The target is a DUF4398 domain-containing protein from a Verrucomicrobiota bacterium.

Target sequence: MRTTKTTRATVICMVLSGCVALTACKRASDEPRLETKNPKVAASQLEQAFASAPSDVAEQAKAAAQAMQAGEYERAITSLEAVRGQENLTLEQGMAVHSSVVSMEAKLIQAIQAGDPNAKRAYELLKALKRN

Starting nanobody, numbered sequentially along the chain: QVKLQESGGGLVQPGGSLRLSCASSVPSVKFFFMGWYRQAPGKQRELVAGIFSDWLPFYADSVKGRFTISRDDAKNTVFLQMNSLTTEDTAVYYCNARRTAGGREVEYWGQGTQVTVSS

The predicted pose of the binder on its target:
Amino acid sequence: MRTTKTTRATVICMVLSGCVALTACKRASDEPRLETKNPKVAASQLEQAFASAPSDVAEQAKAAAQAMQAGEYERAITSLEAVRGQENLTLEQGMAVHSSVVSMEAKLIQAIQAGDPNAKRAYELLKALKRN
Amino acid sequence: QVKLQESGGGLVQPGGSLRLSCASSVPSVKFFFMGWYRQAPGKQRELVAGIFSDWLPFYADSVKGRFTISRDDAKNTVFLQMNSLTTEDTAVYYCNARRTAGGREVEYWGQGTQVTVSS
């Protein structure tokens, strides 16, 4: 069945195509949203943005996303260095890397304030990644 | 009121160079993204280059290796160095900046600066 019927309103933005942020949402057609502070959301965006990348890059992005969801930020940052260093990143891929960095930074600052000794090392690695 | 001011456009011969600048009127407002879009007559606007607050740059394939984006956070200014220009780079170039305010993304555009590459 065609999904072009815009049952008014949100219902149709809900239904498909449909319900996706494609044709029914002109504002989203320019670019996806660029920033989240939630590492689990950023991890999903990262894996999705690199799903069509060459398999070695896609594997590194998946490893980073899995590490982010597990709270293993030092490993996530190490995998992100490999992903960020790739030539020919798309805008969506660049945005996903940015959201990953911002979301992890927010969590690492909180962990350092709570006295987690492992968070300081991960935070220094993250700062080094941002400067590169 | 945040306003973006572009400068640096003009007429240049093929193979030449131009440097675009875009400054925000309010230096204390920080952006997580600043970038350049361009629109040639009869074509859709396209993202040319962007730079995030974590200094991660992006370039469209058509300009990679020839264009370089950079930002000066102290001056809240983004630059686009354009080298090895061809007639296909002729377009109006627009500055774009984005920030989060009140939990929402807020986007700003400059009015555009013309770049013409012509013999």

All structures and outcomes here are computed rather than measured, with each mutation's effect inferred from a prediction of the interface.

The first mutant combines Asp54Thr and Phe58Gly in CDR2. Neither original residue has assignable contacts, since the starting nanobody cannot be placed reliably on the target. Predicted affinity rises, and this becomes the working design. Thr54 rests against target Lys130, while Gly58 grazes target Asn88 and Leu89. Removing a charge or a bulky ring may let the loop settle.

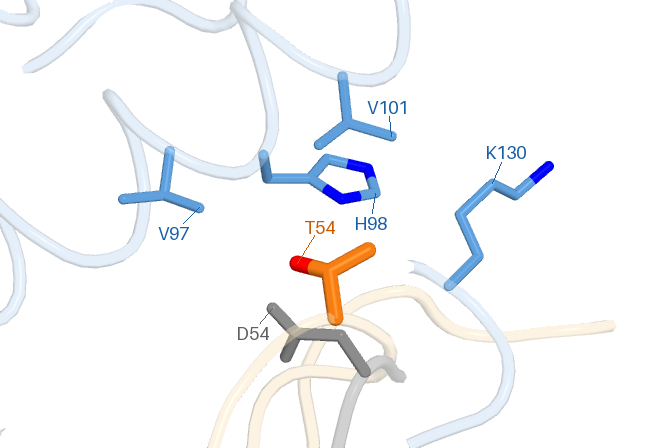
Asp54Thr near target Val97, His98, Val101 and Lys130, with the old binder overlaid on the new pose (old side chain gray, new orange, target residues blue). The close-ups each come from a single predicted structure, whose polar contacts are dashed; a bond that most other predictions lack is treated as absent in the text.

Next come Trp55Phe in CDR2 and Thr100Tyr in CDR3. Trp55 lies against target Val83, Arg84, Leu89 and Val97, and Thr100 brushes target Leu34 and Thr36. The calculation disfavors the pair. No dependable binding mode remains, so it is unclear whether the changed ring at 55 or the added bulk at 100 is responsible.

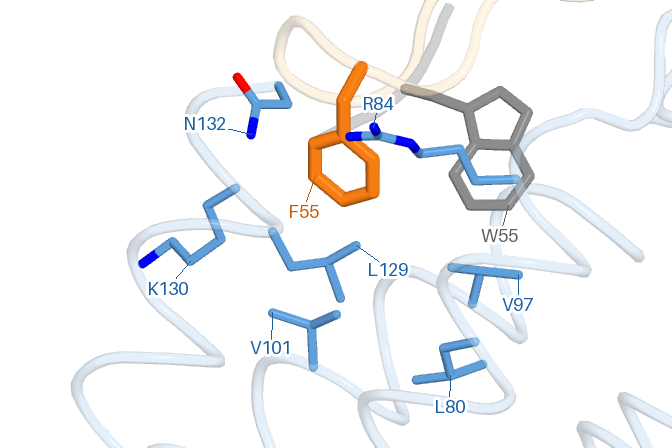
Trp55Phe with nearby target residues, including Arg84, Val97 and Lys130.

Ser53Asn and Glu105Val alter a CDR2 serine at the edge of target His98 and Lys130 and a CDR3 glutamate that leans on target Leu34. Predicted affinity falls. The mutant's placement is uncertain, leaving no contacts to explain the result.

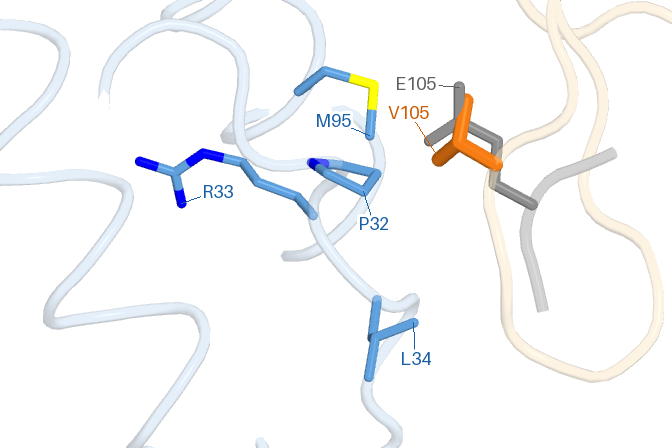
Glu105Val beside target Pro32, Arg33, Leu34 and Met95.

Tyr59Gly is tried with Arg98Gln. The binder's Tyr59 just reaches target Asn88, and its Arg98, in CDR3, sits against target Leu91. The combination is predicted to be harmful and is dropped. It yields no trustworthy pose. Glycine may loosen CDR2, or the shorter glutamine may cover the leucine less well.

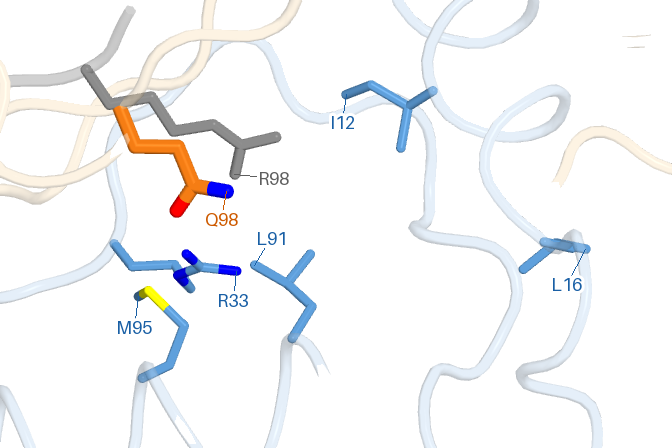
Arg98Gln with surrounding target residues, including Arg33, Leu91 and Met95.

Gly58Ile adds a side chain where the binder only skims target Asn88 and Leu89. It comes with Glu107Gln, at a CDR3 position without persistent target contact. Predicted affinity increases sharply, and both mutations enter the working design.

Ile58 nestles against target Leu89 and Leu91, while Gln107 stays out of the interface. The pose shifts so that the binder's Thr54 meets target His98 and hydrogen-bonds to it. Binder Phe32 trades target Leu34 for Glu35, and binder Trp55 eases away from target Arg84. Burying a hydrophobic side chain against two leucines is a plausible reason for the gain, though the lost charge at 107 could contribute.

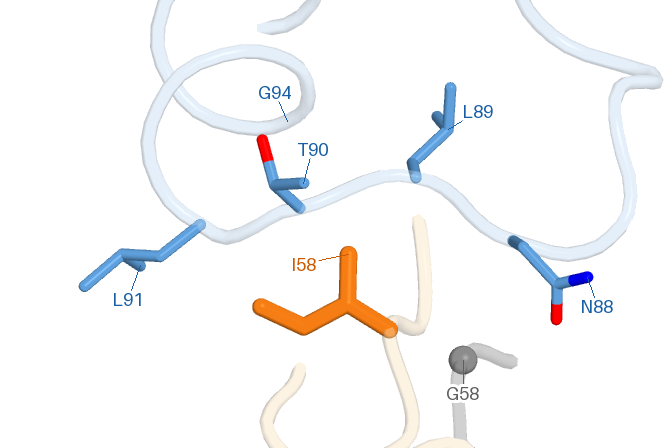
Gly58Ile next to target Asn88, Leu89, Thr90, Leu91 and Gly94.

Ile58Ala and Thr100Ala trim that isoleucine and a threonine that now hydrogen-bonds to target Glu35. Predicted affinity drops steeply. Ala58 keeps target Leu89 but no longer reaches Leu91, which binder Phe52 picks up, and Ala100 makes no lasting contact. The loss of hydrophobic cover and of the hydrogen bond may both matter.

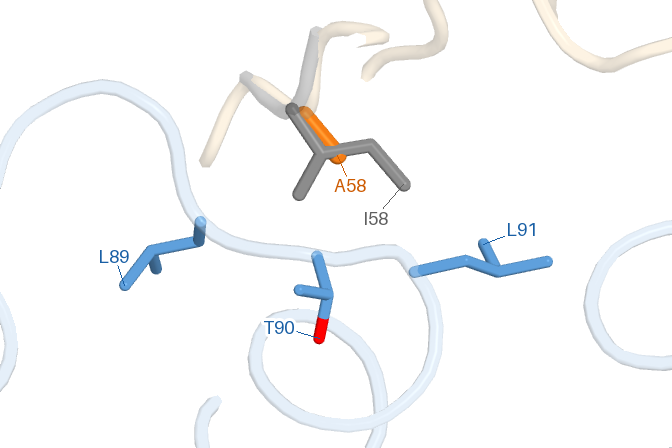
Ile58Ala by target Leu89, Thr90 and Leu91, with the old binder overlaid on the new pose.

Another mutant pairs Phe52Ile with Arg98Tyr. In CDR2, Phe52 covers Gly94, Met95 and His98 on a target helix, while binder Arg98 is now only lightly against target Leu91. The calculation strongly disfavors this mutant.

Ile52 retains the helix contacts and adds Leu91. Binder Tyr98 and Phe33 meet target Pro32, binder Tyr37 hydrogen-bonds to the backbone of target Asp30, and binder Trp55 returns to target Arg84. However, Thr54 loses target His98, hydrogen bond included, and Val101. The new contacts apparently cannot make up for that grip on the helix.

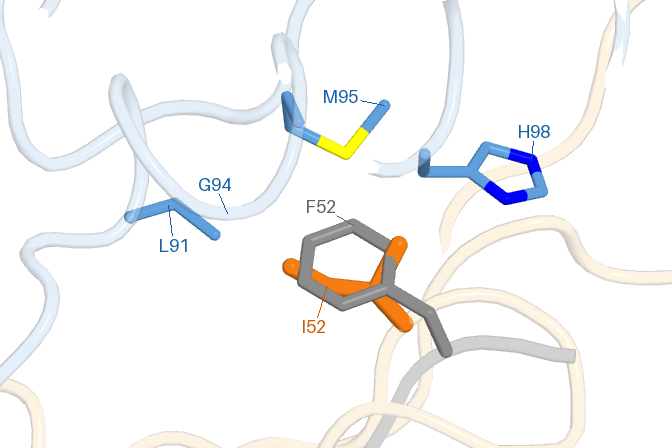
Phe52Ile against target Leu91, Gly94, Met95 and His98.

Phe52Tyr and Thr54Val add a hydroxyl to the ring over the helix and remove the one that bonds to target His98. Predicted affinity decreases. Tyr52 keeps the ring's contacts and hydrogen-bonds to the target backbone at Leu91 and Met95. Val54 still touches target His98 and Val101 but cannot form threonine's hydrogen bond. That bond may be worth more than the new ones, or the tyrosine hydroxyl may be costly to bury.

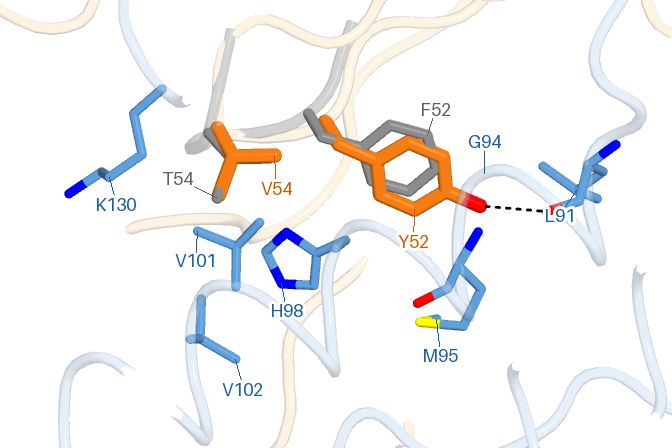
Phe52Tyr and Thr54Val along target Leu91, Gly94, Met95, His98 and Val101.

In CDR1, Phe32Trp and Phe33His replace rings that lie against target Glu35 and Met95, and against target Leu91, respectively. Together they are predicted to be very harmful. The binder no longer docks convincingly. Tryptophan may be too large for its site, and histidine may be too polar a partner for leucine.

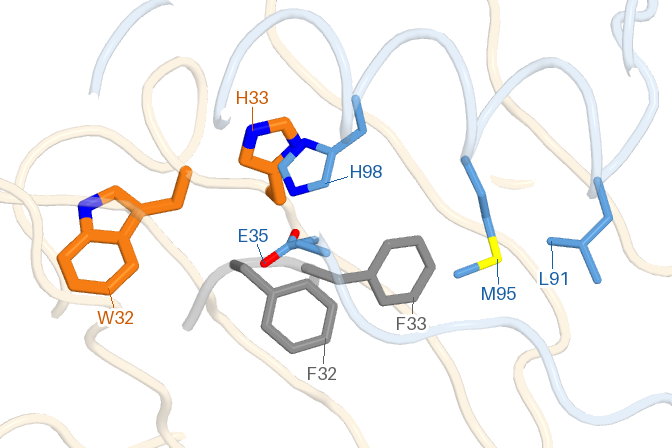
Phe32Trp and Phe33His near target Glu35, Leu91, Met95 and His98.

Leu56Glu changes a CDR2 residue seated among target Arg84, Leu89, Gly94 and Val97, and Arg98Pro changes the arginine bordering target Leu91. A large fall in predicted affinity follows. The binder adopts a different pose, with Glu56 off the target and Pro98 just brushing target His98. A carboxylate probably suits this mostly nonpolar patch poorly despite the nearby arginine, and proline may also distort CDR3.

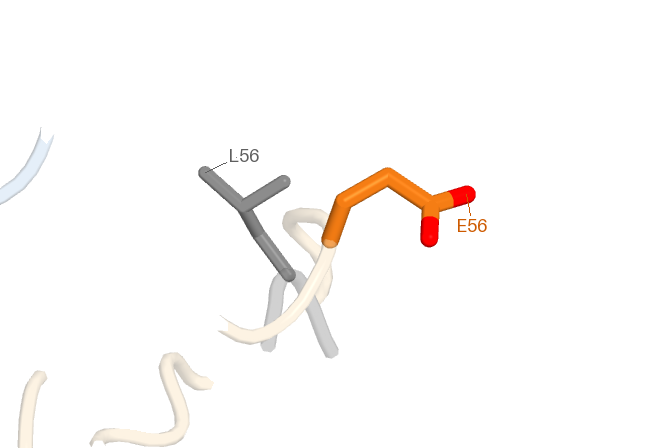
Leu56Glu with the old binder overlaid on the new pose and no target residue close enough to draw.

Phe52Lys replaces the ring over target Gly94, Met95 and His98, while Gly103Ile enlarges a CDR3 residue at the fringe of target Leu34. This mutant is heavily disfavored by the calculation. No pose is reliable, but burying a charged lysine against the helix is a likely cost. The isoleucine's share is unknown.

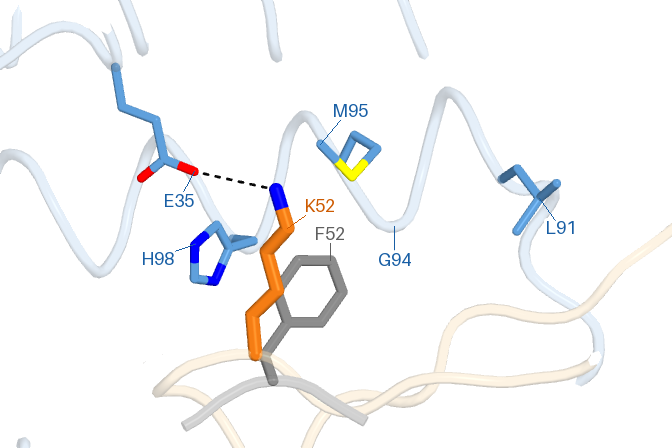
Phe52Lys among target Glu35, Leu91, Gly94, Met95 and His98.

Phe52Val and Thr54Ser shrink that same ring and the threonine that meets target His98 and Val101. Predicted affinity falls. Val52 preserves the helix contacts, but Ser54 has no stable hold on the target despite its hydroxyl. Binder Trp55 gains target Arg84 and Lys130, and binder Phe32 loses target Glu35. Threonine's methyl group may help position its hydroxyl, although the smaller residue at 52 could also be responsible.

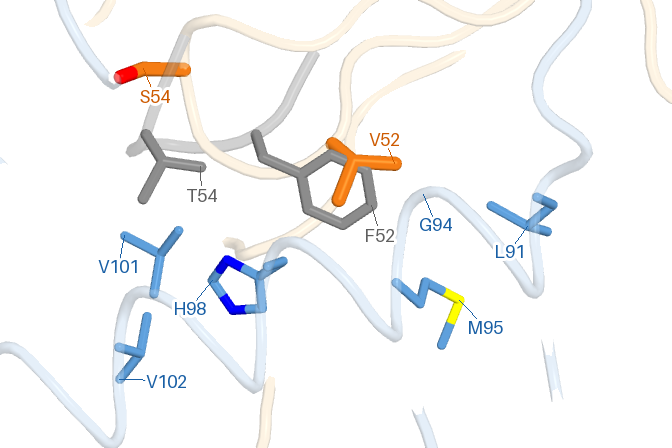
Phe52Val and Thr54Ser facing target Gly94, Met95, His98 and Val101.

Trp55Tyr and Gly103Glu act on the rim of the interface, where Trp55 grazes target Arg84 and Lys130 and Gly103 grazes target Leu34. The pair is predicted to be helpful and is carried into the working design. Tyr55 remains lightly against Arg84 and Glu103 against Leu34, while binder Thr54 gains contact with target Lys130. These small differences do not clearly explain the improvement.

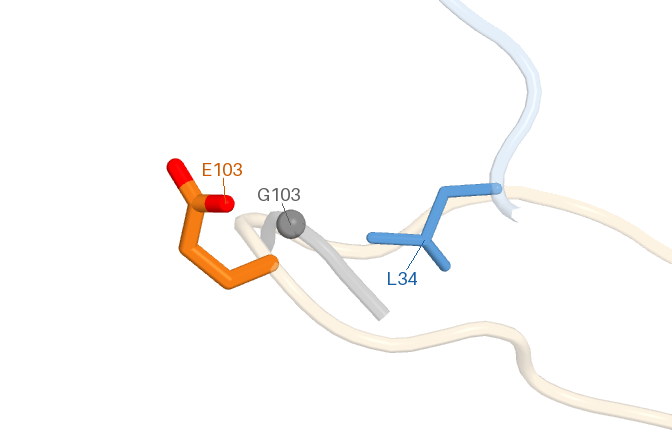
Gly103Glu beside target Leu34.

Phe52Tyr is combined with Thr54Ala. Phe52 still covers target Gly94, Met95 and His98, and Thr54 touches target His98, Val101 and Lys130, with its hydrogen bond to the histidine. Predicted affinity decreases markedly.

Tyr52 again bonds to the target backbone at Leu91 and Met95, but Ala54 loses hold of the target. In the shifted pose, binder Tyr55 gains target Lys130 and a backbone hydrogen bond to Arg84, while binder Leu56 leaves target Leu89. The fall is larger than with Val54, suggesting that bulk at 54 matters too, though the two mutants come from different working designs.

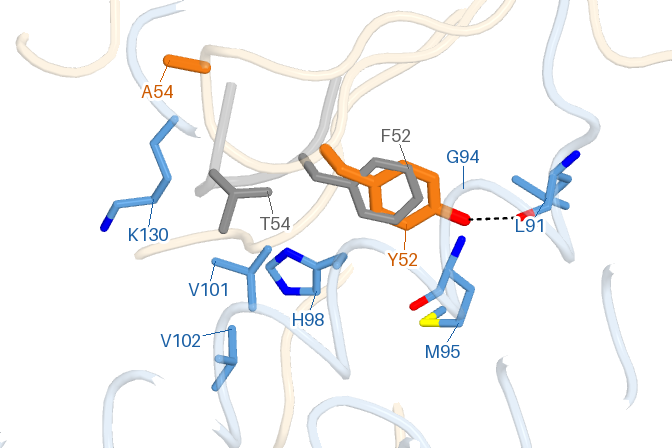
Phe52Tyr and Thr54Ala with target Leu91, Met95, His98, Val101 and Lys130.

Phe32Leu and Ile58Val reduce the side chains lying against target Glu35 and Met95, and against target Leu89 and Leu91, respectively. The calculation disfavors them by a wide margin. Leu32 only skims target Glu35 and His98, whereas Val58 keeps both leucines and adds target Thr90. As the pose shifts, binder Leu47 and Phe52 gain target Leu91 and binder Tyr55 gains target Lys130, but Thr54 loses target His98 and Val101. The smaller side chains may let the binder slide away from that anchor.

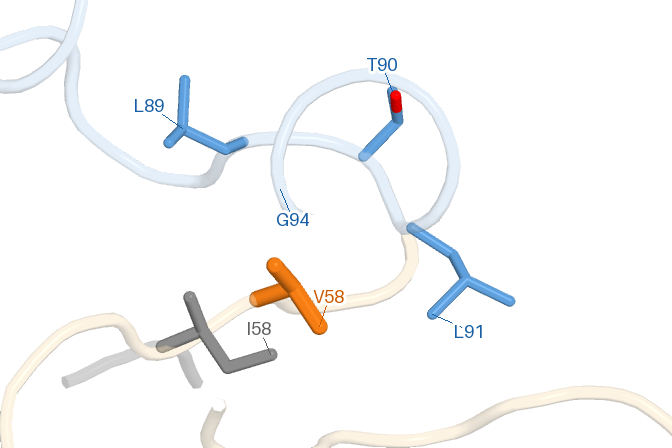
Ile58Val next to target Leu89, Thr90, Leu91 and Gly94.

The best design overall carries Asp54Thr, Trp55Tyr, Gly58Ile (from the original Phe58), Gly103Glu and Glu107Gln. Its interface is confidently modelled, and its predicted affinity is far above that of the starting nanobody.

Final sequence: QVKLQESGGGLVQPGGSLRLSCASSVPSVKFFFMGWYRQAPGKQRELVAGIFSTYLPIYADSVKGRFTISRDDAKNTVFLQMNSLTTEDTAVYYCNARRTAGEREVQYWGQGTQVTVSS

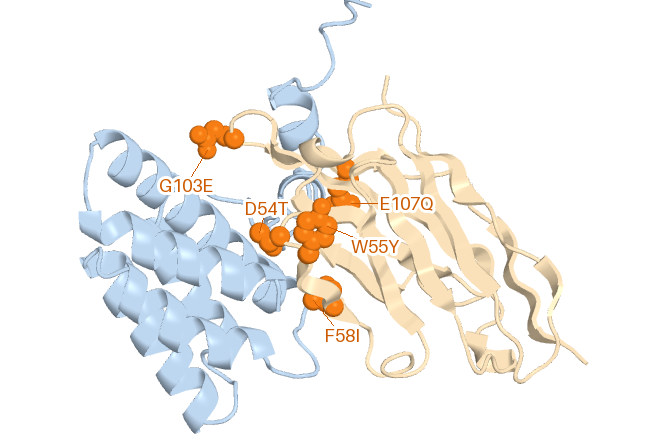
The final complex, with the target pale blue, the binder pale orange and side chains that differ from the start as orange spheres.

Against this target, the predictions favor a largely hydrophobic CDR2 spread over the helix from Leu91 to Val101 and the adjoining Leu89. On the binder, that means a phenyl ring at 52 over target Gly94, Met95 and His98, leucine at 56 against target Arg84, Leu89, Gly94 and Val97, and isoleucine at 58 across target Leu89 and Leu91. Position 54 appears to need threonine, which offers both a hydrogen bond to target His98 and packing against Val101 and Lys130.

In CDR1, the favored phenylalanines at 32 and 33 cover target Glu35, Met95 and Leu91. From the framework, Asp61 hydrogen-bonds to target Asn88 and Lys64 to the backbone of target Glu87, though neither was varied. Polar residues are accommodated at peripheral binder positions 55, 103 and 107.

The predictions argue against charges at binder positions 52 and 56, smaller side chains at 32, 52 and 58, and changes that pull Thr54 off target His98, even when they add contacts elsewhere. Because every mutant changes two residues, these preferences remain inferences from pairs.